User: What surface of the target, a SpoVT-AbrB domain-containing protein from Bacillaceae, does this nanobody cover?
Target: MWEKYKCKDFSKTGNVTLPNQWRKQFGLVPGRQAEICYDEEAIVIKKPEQNSTNNKRYISEKGAIHIPKEIRDISGIQPHQEFCLFVDEQDKCFILKVV
Starting nanobody: QVQLVESGGGLVQPGGSLRLSCAASGSIFVLKLMGWYRQAPGEQRESVASMNSKGLTFYADSVKGRFTISRDNAKNTVALQMNSLKPEDTAVYYCHAITIERRRLLKYWGQGTQVTVSS

Predicted starting complex, target first:
Amino acid sequence: MWEKYKCKDFSKTGNVTLPNQWRKQFGLVPGRQAEICYDEEAIVIKKPEQNSTNNKRYISEKGAIHIPKEIRDISGIQPHQEFCLFVDEQDKCFILKVV
Amino acid sequence: QVQLVESGGGLVQPGGSLRLSCAASGSIFVLKLMGWYRQAPGEQRESVASMNSKGLTFYADSVKGRFTISRDNAKNTVALQMNSLKPEDTAVYYCHAITIERRRLLKYWGQGTQVTVSS
């Protein structure tokens, strides 16, 4: 079950800062890669599956990750548009939904 | 598994119009993104226009106001109306589609159709 963390405006650069509280638990710390995919009308950010061909991006020193343009286009998330970040502790992933 | 079939290319004079069409087969689901790329001789392939399954459109700056993308989600077809064509629009135009299968992003390309804008 997804727990809502925070809603905010989407950046023009396509980056999202991940909540610090769960980064270590999810294996999503600065310098590591996260896998970004789209499922159930939401963007999913999680630890990369072995042998996955999905988009992967490095997590910045500030805990931010770039959302690939293809994923932004499919989801319809646009700069300055409000989205909500959810945390799934059971599946160890972050979820982005456009409001 | 998805196959894209393009049509509508050709030779046209500057200021003229063309309509490109593309039909996708092999998917019972609405494709998440459909659109057009183009490649001129000696250049890299560039995005021209696309539309997601929710109707949101994206255009390259060089074609805004002249090109209009449309799609029929039920048929998985996409069209590009190209007006006020310029010699700089000369390129091979490729239909492109992206879909999602169990979180896996899958991309498809058509074989391309030539558009030539020349006096």

Model: It covers a helical stretch bearing the target's Glu70, Asp73 and Ile74, a strand carrying Cys37, Tyr38 and Asp39, and nearby loops. The patch mixes hydrophobic and acidic side chains. Numbering runs sequentially along each chain, without an antibody scheme. Nothing here is measured: every structure and every effect on binding is computed.

User: What is the expected binding outcome of Ile100Phe, in CDR3?

Model: Probably improved binding, and this design becomes the running best. Isoleucine rests against the target's Tyr38 and Ile74. Phenylalanine keeps both and also reaches Cys37 and Ile71, so its ring seems to fill the hydrophobic space between strand and helix more fully.

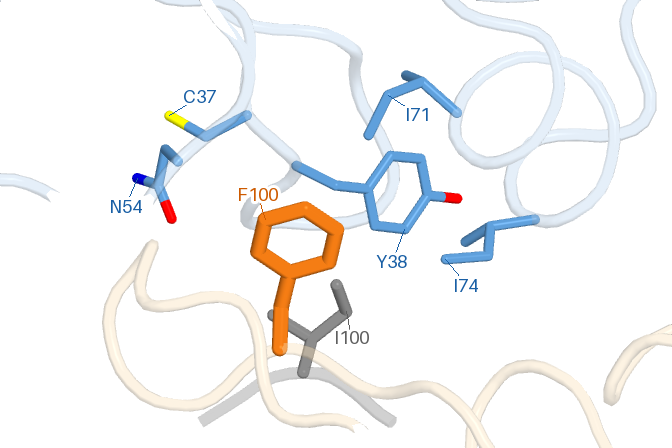
Ile100Phe near the target's Cys37, Tyr38, Ile71 and Ile74, with the old side chain gray, the new one orange and target residues blue. Only one of the repeated predictions is pictured each time, with dashes for its possible hydrogen bonds; the text counts only contacts that most of the models share.

User: Imagine the running best with Ile98Arg, also in CDR3. How would its affinity compare?

Model: Predicted affinity is far lower. Isoleucine lies against the target's Glu70 and Ile74, whereas the arginine design has no reliable placement on the target. Despite the nearby acid, a long charged side chain may be a poor substitute for compact hydrophobic contact.

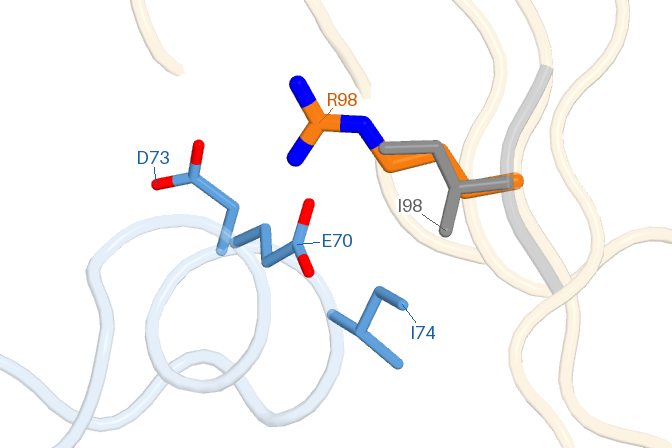
Ile98Arg beside the target's Glu70, Asp73 and Ile74.

User: Suppose Asn52Asp were introduced in CDR2. What would happen to binding?

Model: It would probably weaken greatly. Asparagine hydrogen-bonds to the backbone of the target's Asp73, while the aspartate design yields no trustworthy complex. Aspartate lacks the amide's hydrogen-bond donor and brings negative charge toward an acidic surface, and either could matter.

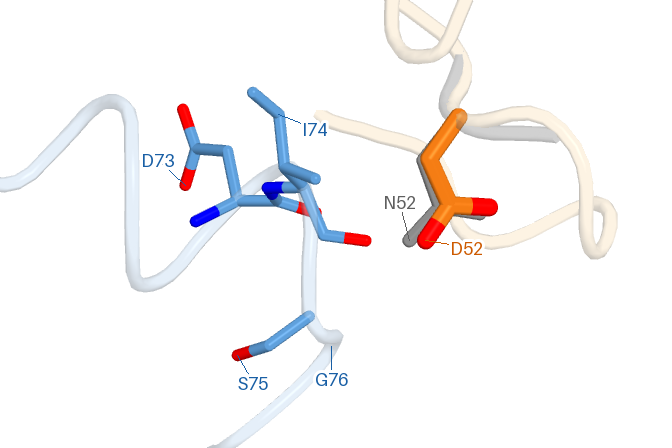
Asn52Asp, laid onto the earlier design's pose, near the target's Asp73 to Gly76.

User: Good or bad for binding: Arg104His, in CDR3?

Model: Neither, by prediction, so arginine stays. Both side chains only graze the target's Asn54, leaving little contact to lose or gain.

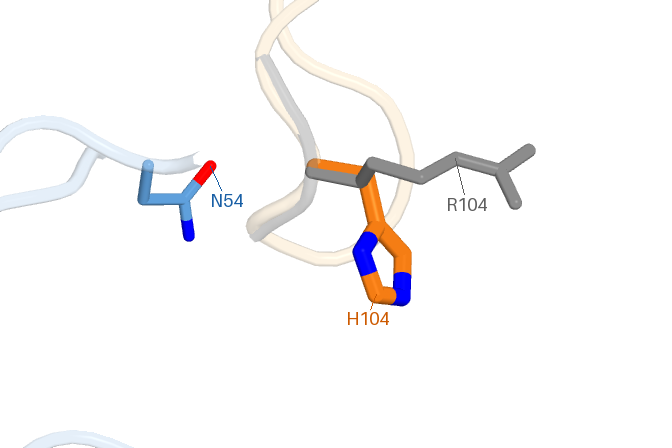
Arg104His beside the target's Asn54.

User: What outcome is expected from Phe100Leu?

Model: Probably much diminished binding. Leucine keeps the target's Tyr38 but loses Cys37, Ile71 and Ile74. The binder's Asn52, Lys54 and Phe58 also lose their hold on the helix, and new contacts elsewhere do not compensate. Hydrophobicity alone seems insufficient: leucine matches neither the ring's reach nor the original isoleucine's shape.

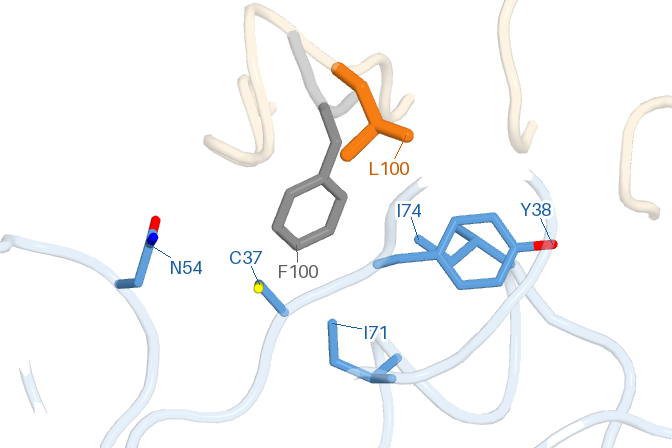
Phe100Leu among the target's Cys37, Tyr38, Ile71 and Ile74.

User: How would a version differing only by Asn52Ile compare?

Model: Its predicted affinity is far lower, with no dependable binding arrangement. Isoleucine's side chain cannot make asparagine's hydrogen bond to the target's Asp73 backbone. Since both a charged and a nonpolar replacement fare badly, the missing donor is a plausible common cause.

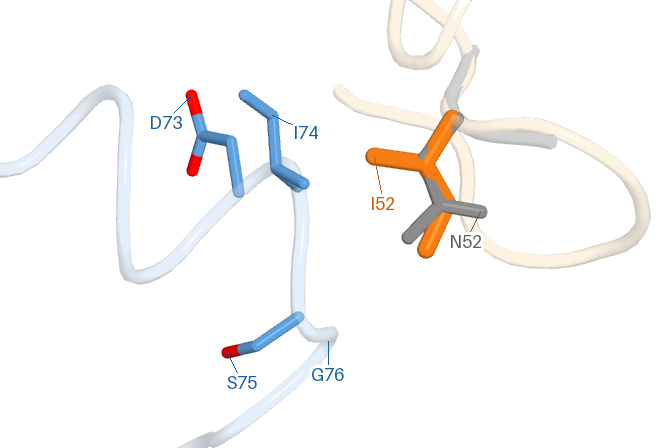
Asn52Ile, laid onto the earlier design's pose, near the target's Asp73 to Gly76.

User: Suppose Leu56Gln in CDR2 and Arg104Gln in CDR3 came together. What would happen?

Model: Binding would likely improve, and both enter the running best. Leucine leans on the target's Gly76 and Gln78, while Gln56 hydrogen-bonds to the Gly76 backbone. Where arginine skims the target's Asn54, Gln104 hydrogen-bonds to its Ser52 and Thr53. The binder's Leu105 also gains a backbone bond to Thr53. Amides seem to suit these polar loops, though neither replacement can be credited alone.

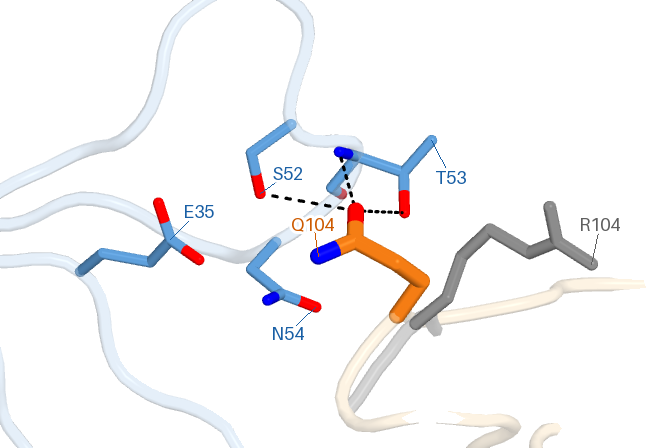
Arg104Gln near the target's Glu35, Ser52, Thr53 and Asn54.

User: Is Gln56Asn good or bad for binding?

Model: Neither in the predictions, so glutamine remains. The shorter amide loses the hydrogen bond to the target's Gly76 and only brushes it. The binder's Asn52 gains a bond to the target's Ile74 backbone, which may offset the loss.

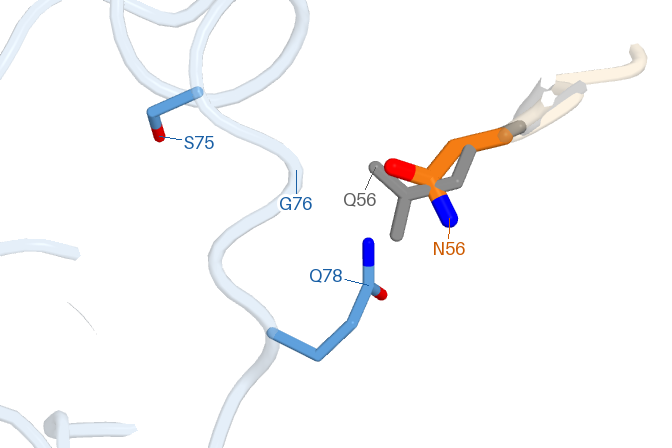
Gln56Asn near the target's Ser75, Gly76 and Gln78.

User: What is the expected outcome of Ser50Leu, in CDR2?

Model: Probably unchanged binding, and serine stays. Both residues sit at the margin of contact with the target's Asp73, so the added bulk finds no real partner. The binder's Asn52 loses its contact with the target's Ile74 at no evident cost.

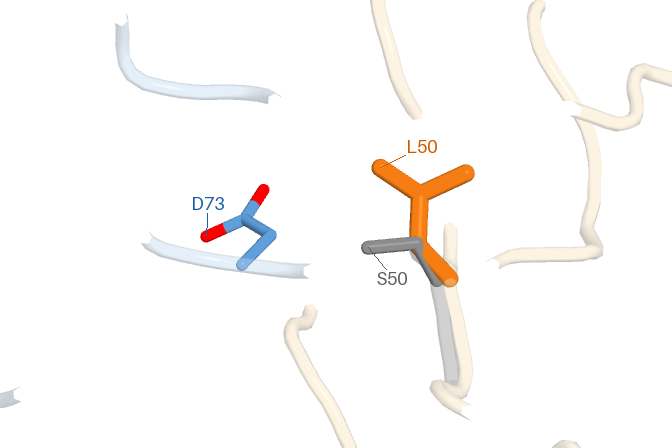
Ser50Leu beside the target's Asp73.

User: Imagine the running best with Lys32Asn, in CDR1. How would affinity compare?

Model: Predicted affinity is comparable, and lysine is retained. Asparagine gives up the salt bridge to the target's Glu41 but still touches Ile74. That charge pair appears dispensable, perhaps because water competes well for such charges.

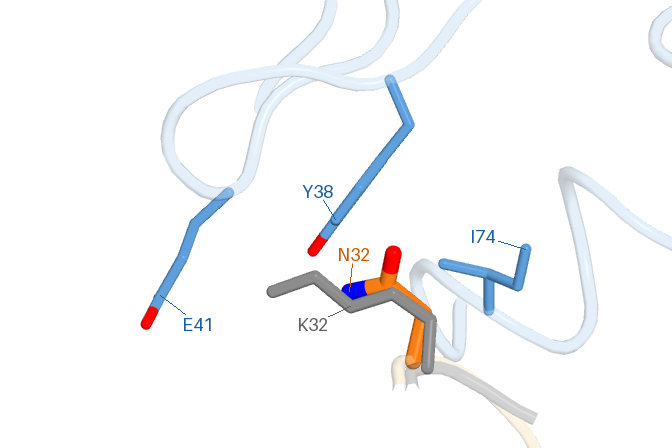
Lys32Asn near the target's Tyr38, Glu41 and Ile74.

User: What would happen with Lys54Glu, in CDR2, plus Phe100Tyr?

Model: Binding would probably weaken. The binder's Lys54 pairs with the target's Glu41 and hydrogen-bonds to the Ser75 backbone. Glutamate loses both and sets like charges side by side, and the binder's Lys32 loses its Glu41 bridge too. Tyrosine keeps the target's Cys37, Tyr38 and Ile74 but misses Ile71. Charge repulsion, an awkward hydroxyl or both could be responsible.

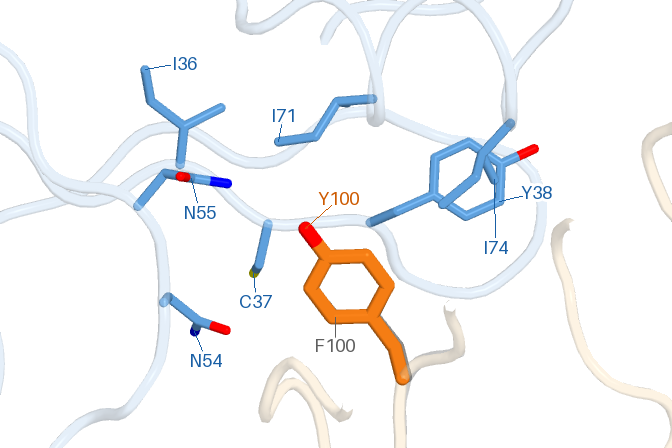
Phe100Tyr among the target's Cys37, Tyr38, Ile71 and Ile74.

User: Good or bad for binding: Leu105Gln, in CDR3?

Model: Good, as modelled, and it joins the running best. Leucine touches the target's Asn54 and bonds through its own backbone to Thr53 and Asn54. Glutamine preserves these contacts and adds hydrogen bonds to Asn55 and Glu70. Its amide links the target's loop and helix, which plausibly explains the gain.

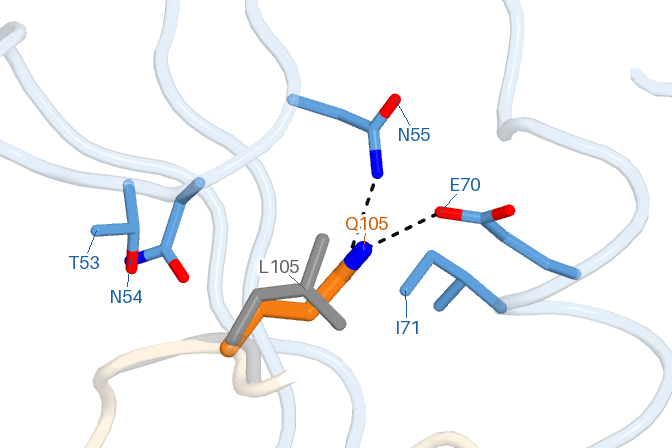
Leu105Gln near the target's Thr53, Asn54, Asn55 and Glu70.

User: What binding outcome is expected for Leu33Pro, in CDR1?

Model: Probably much diminished binding. Leucine sits against the target's Asp73 and Ile74, while proline retains only Ile74. The binder's neighboring Lys32 loses the target's Tyr38, Glu41 and Ile74, suggesting that proline's constrained backbone distorts the loop. A new salt bridge from the binder's Arg103 to the target's Asp91 does not rescue it.

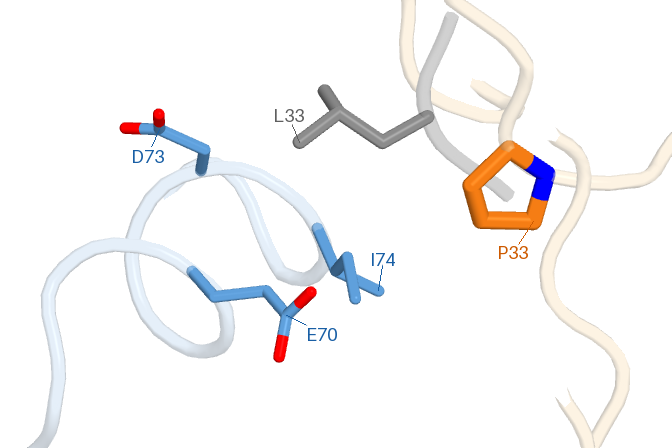
Leu33Pro near the target's Glu70, Asp73 and Ile74.

User: How would a design with Lys32Val and, in CDR3, Leu106Arg compare?

Model: Predicted affinity is roughly unchanged, and neither is kept. Valine preserves lysine's contacts with the target's Tyr38 and Ile74 but cannot pair with Glu41. The binder's Lys54 also loses Glu41, and its Phe100 loses Ile74. At position 106, neither side chain engages the target consistently.

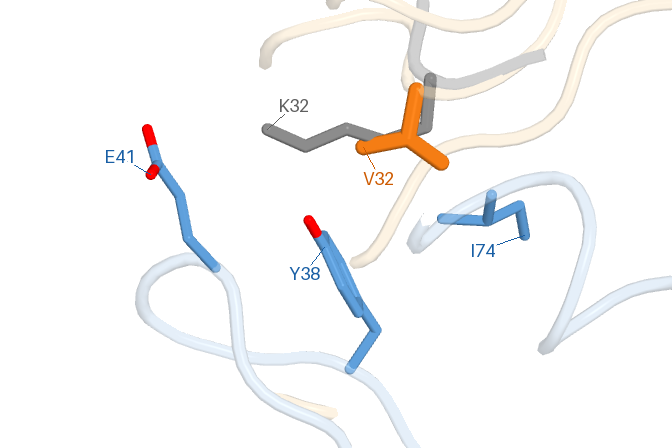
Lys32Val near the target's Tyr38, Glu41 and Ile74.

User: Suppose Lys32Val were introduced alone. What would happen?

Model: Probably little change at all, so lysine stays. The same contacts survive and disappear as in the paired design, suggesting that Leu106Arg hides no substantial effect. Even with both salt bridges to the target's Glu41 gone, predicted binding holds.

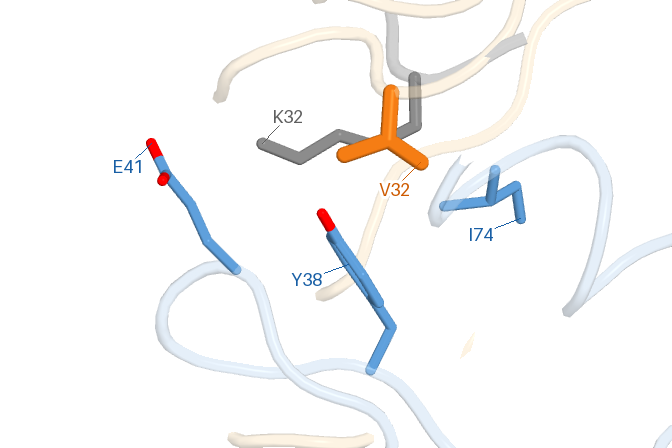
Lys32Val on its own, beside the target's Tyr38, Glu41 and Ile74.

User: On the current running best, is Ile98Arg good or bad?

Model: Very bad for predicted binding. Arginine keeps contact with the target's Glu70, without forming a salt bridge, and loses Ile74. The binder's Asn52, Gln104 and Gln105 also shed contacts. Two similar outcomes on different backgrounds suggest that isoleucine's fit against the helix matters more than an extra positive charge.

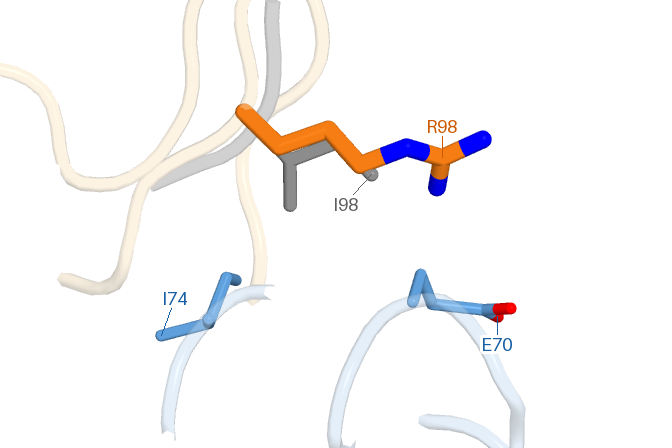
Ile98Arg beside the target's Glu70 and Ile74.

User: What is the expected outcome of Gln104Arg?

Model: Probably unchanged binding, and glutamine stays. Arginine forfeits the hydrogen bonds to the target's Ser52 and Thr53 and merely skims Asn54, while the binder's Gln105 loses some loop contact. A salt bridge from the binder's Arg103 to the target's Asp91 may compensate, but the contacts do not fully explain this tolerance. Gln104 is therefore not clearly the source of the earlier paired gain.

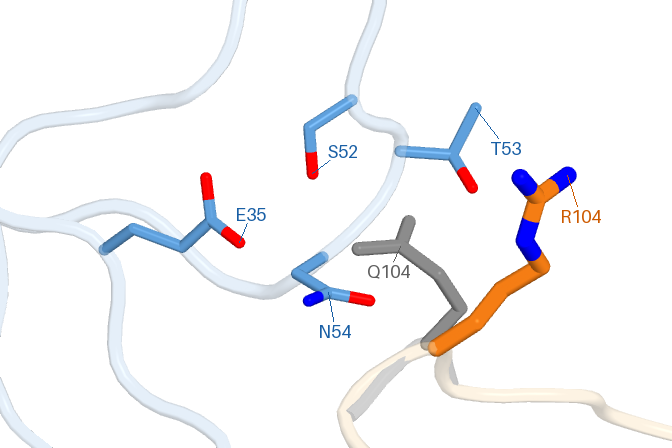
Gln104Arg near the target's Glu35, Ser52, Thr53 and Asn54.

User: Imagine a version differing only by Leu33Ile. How would its affinity compare?

Model: It is predicted to be comparable, so leucine remains. Both touch the target's Asp73 and Ile74. Unlike proline, isoleucine apparently supplies similar nonpolar bulk without disturbing the loop.

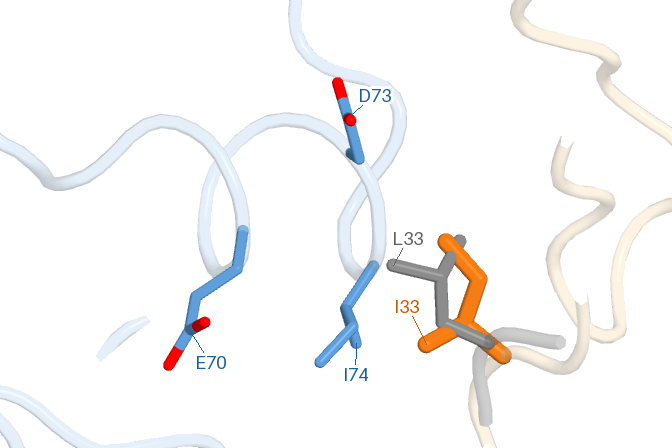
Leu33Ile near the target's Glu70, Asp73 and Ile74.

User: Which design is best overall?

Model: The one carrying Leu56Gln, Ile100Phe, Arg104Gln and Leu105Gln. It is predicted to bind far better than the starting nanobody, with a confidently modelled interface.
Final nanobody: QVQLVESGGGLVQPGGSLRLSCAASGSIFVLKLMGWYRQAPGEQRESVASMNSKGQTFYADSVKGRFTISRDNAKNTVALQMNSLKPEDTAVYYCHAITFERRQQLKYWGQGTQVTVSS

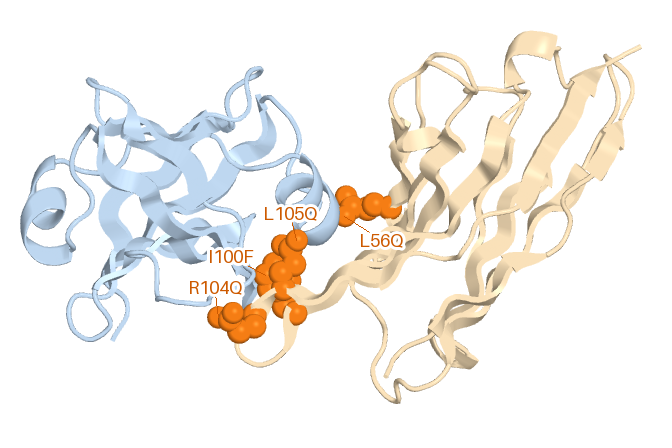
The whole final complex, with the target pale blue, the binder pale orange and the side chains that differ from the start as orange spheres.

User: What does this target want from a binder?

Model: The predictions favor a hydrophobic center around the target's Ile74, supplied by the binder's Phe100, Ile98 and leucine or isoleucine at 33. Around it, they favor neutral amides: the binder's Asn52 for the target's Asp73 backbone, and Gln105 for its Asn55 and Glu70. Glutamines at binder positions 56 and 104 help as a pair, though each can be exchanged with little predicted effect.

The binder's Arg103 and Lys107 form salt bridges with the target's Asp39 and Glu70, and its Phe58 rests against Asp73, but their importance is untested. Binder positions 32, 50 and 106 tolerate the replacements tried.

The predictions disfavor arginine at binder position 98, leucine at 100, proline at 33, aspartate or isoleucine at 52, and glutamate at 54 combined with tyrosine at 100. On this acidic surface, they favor close fit and well-placed amides over simply adding positive charge.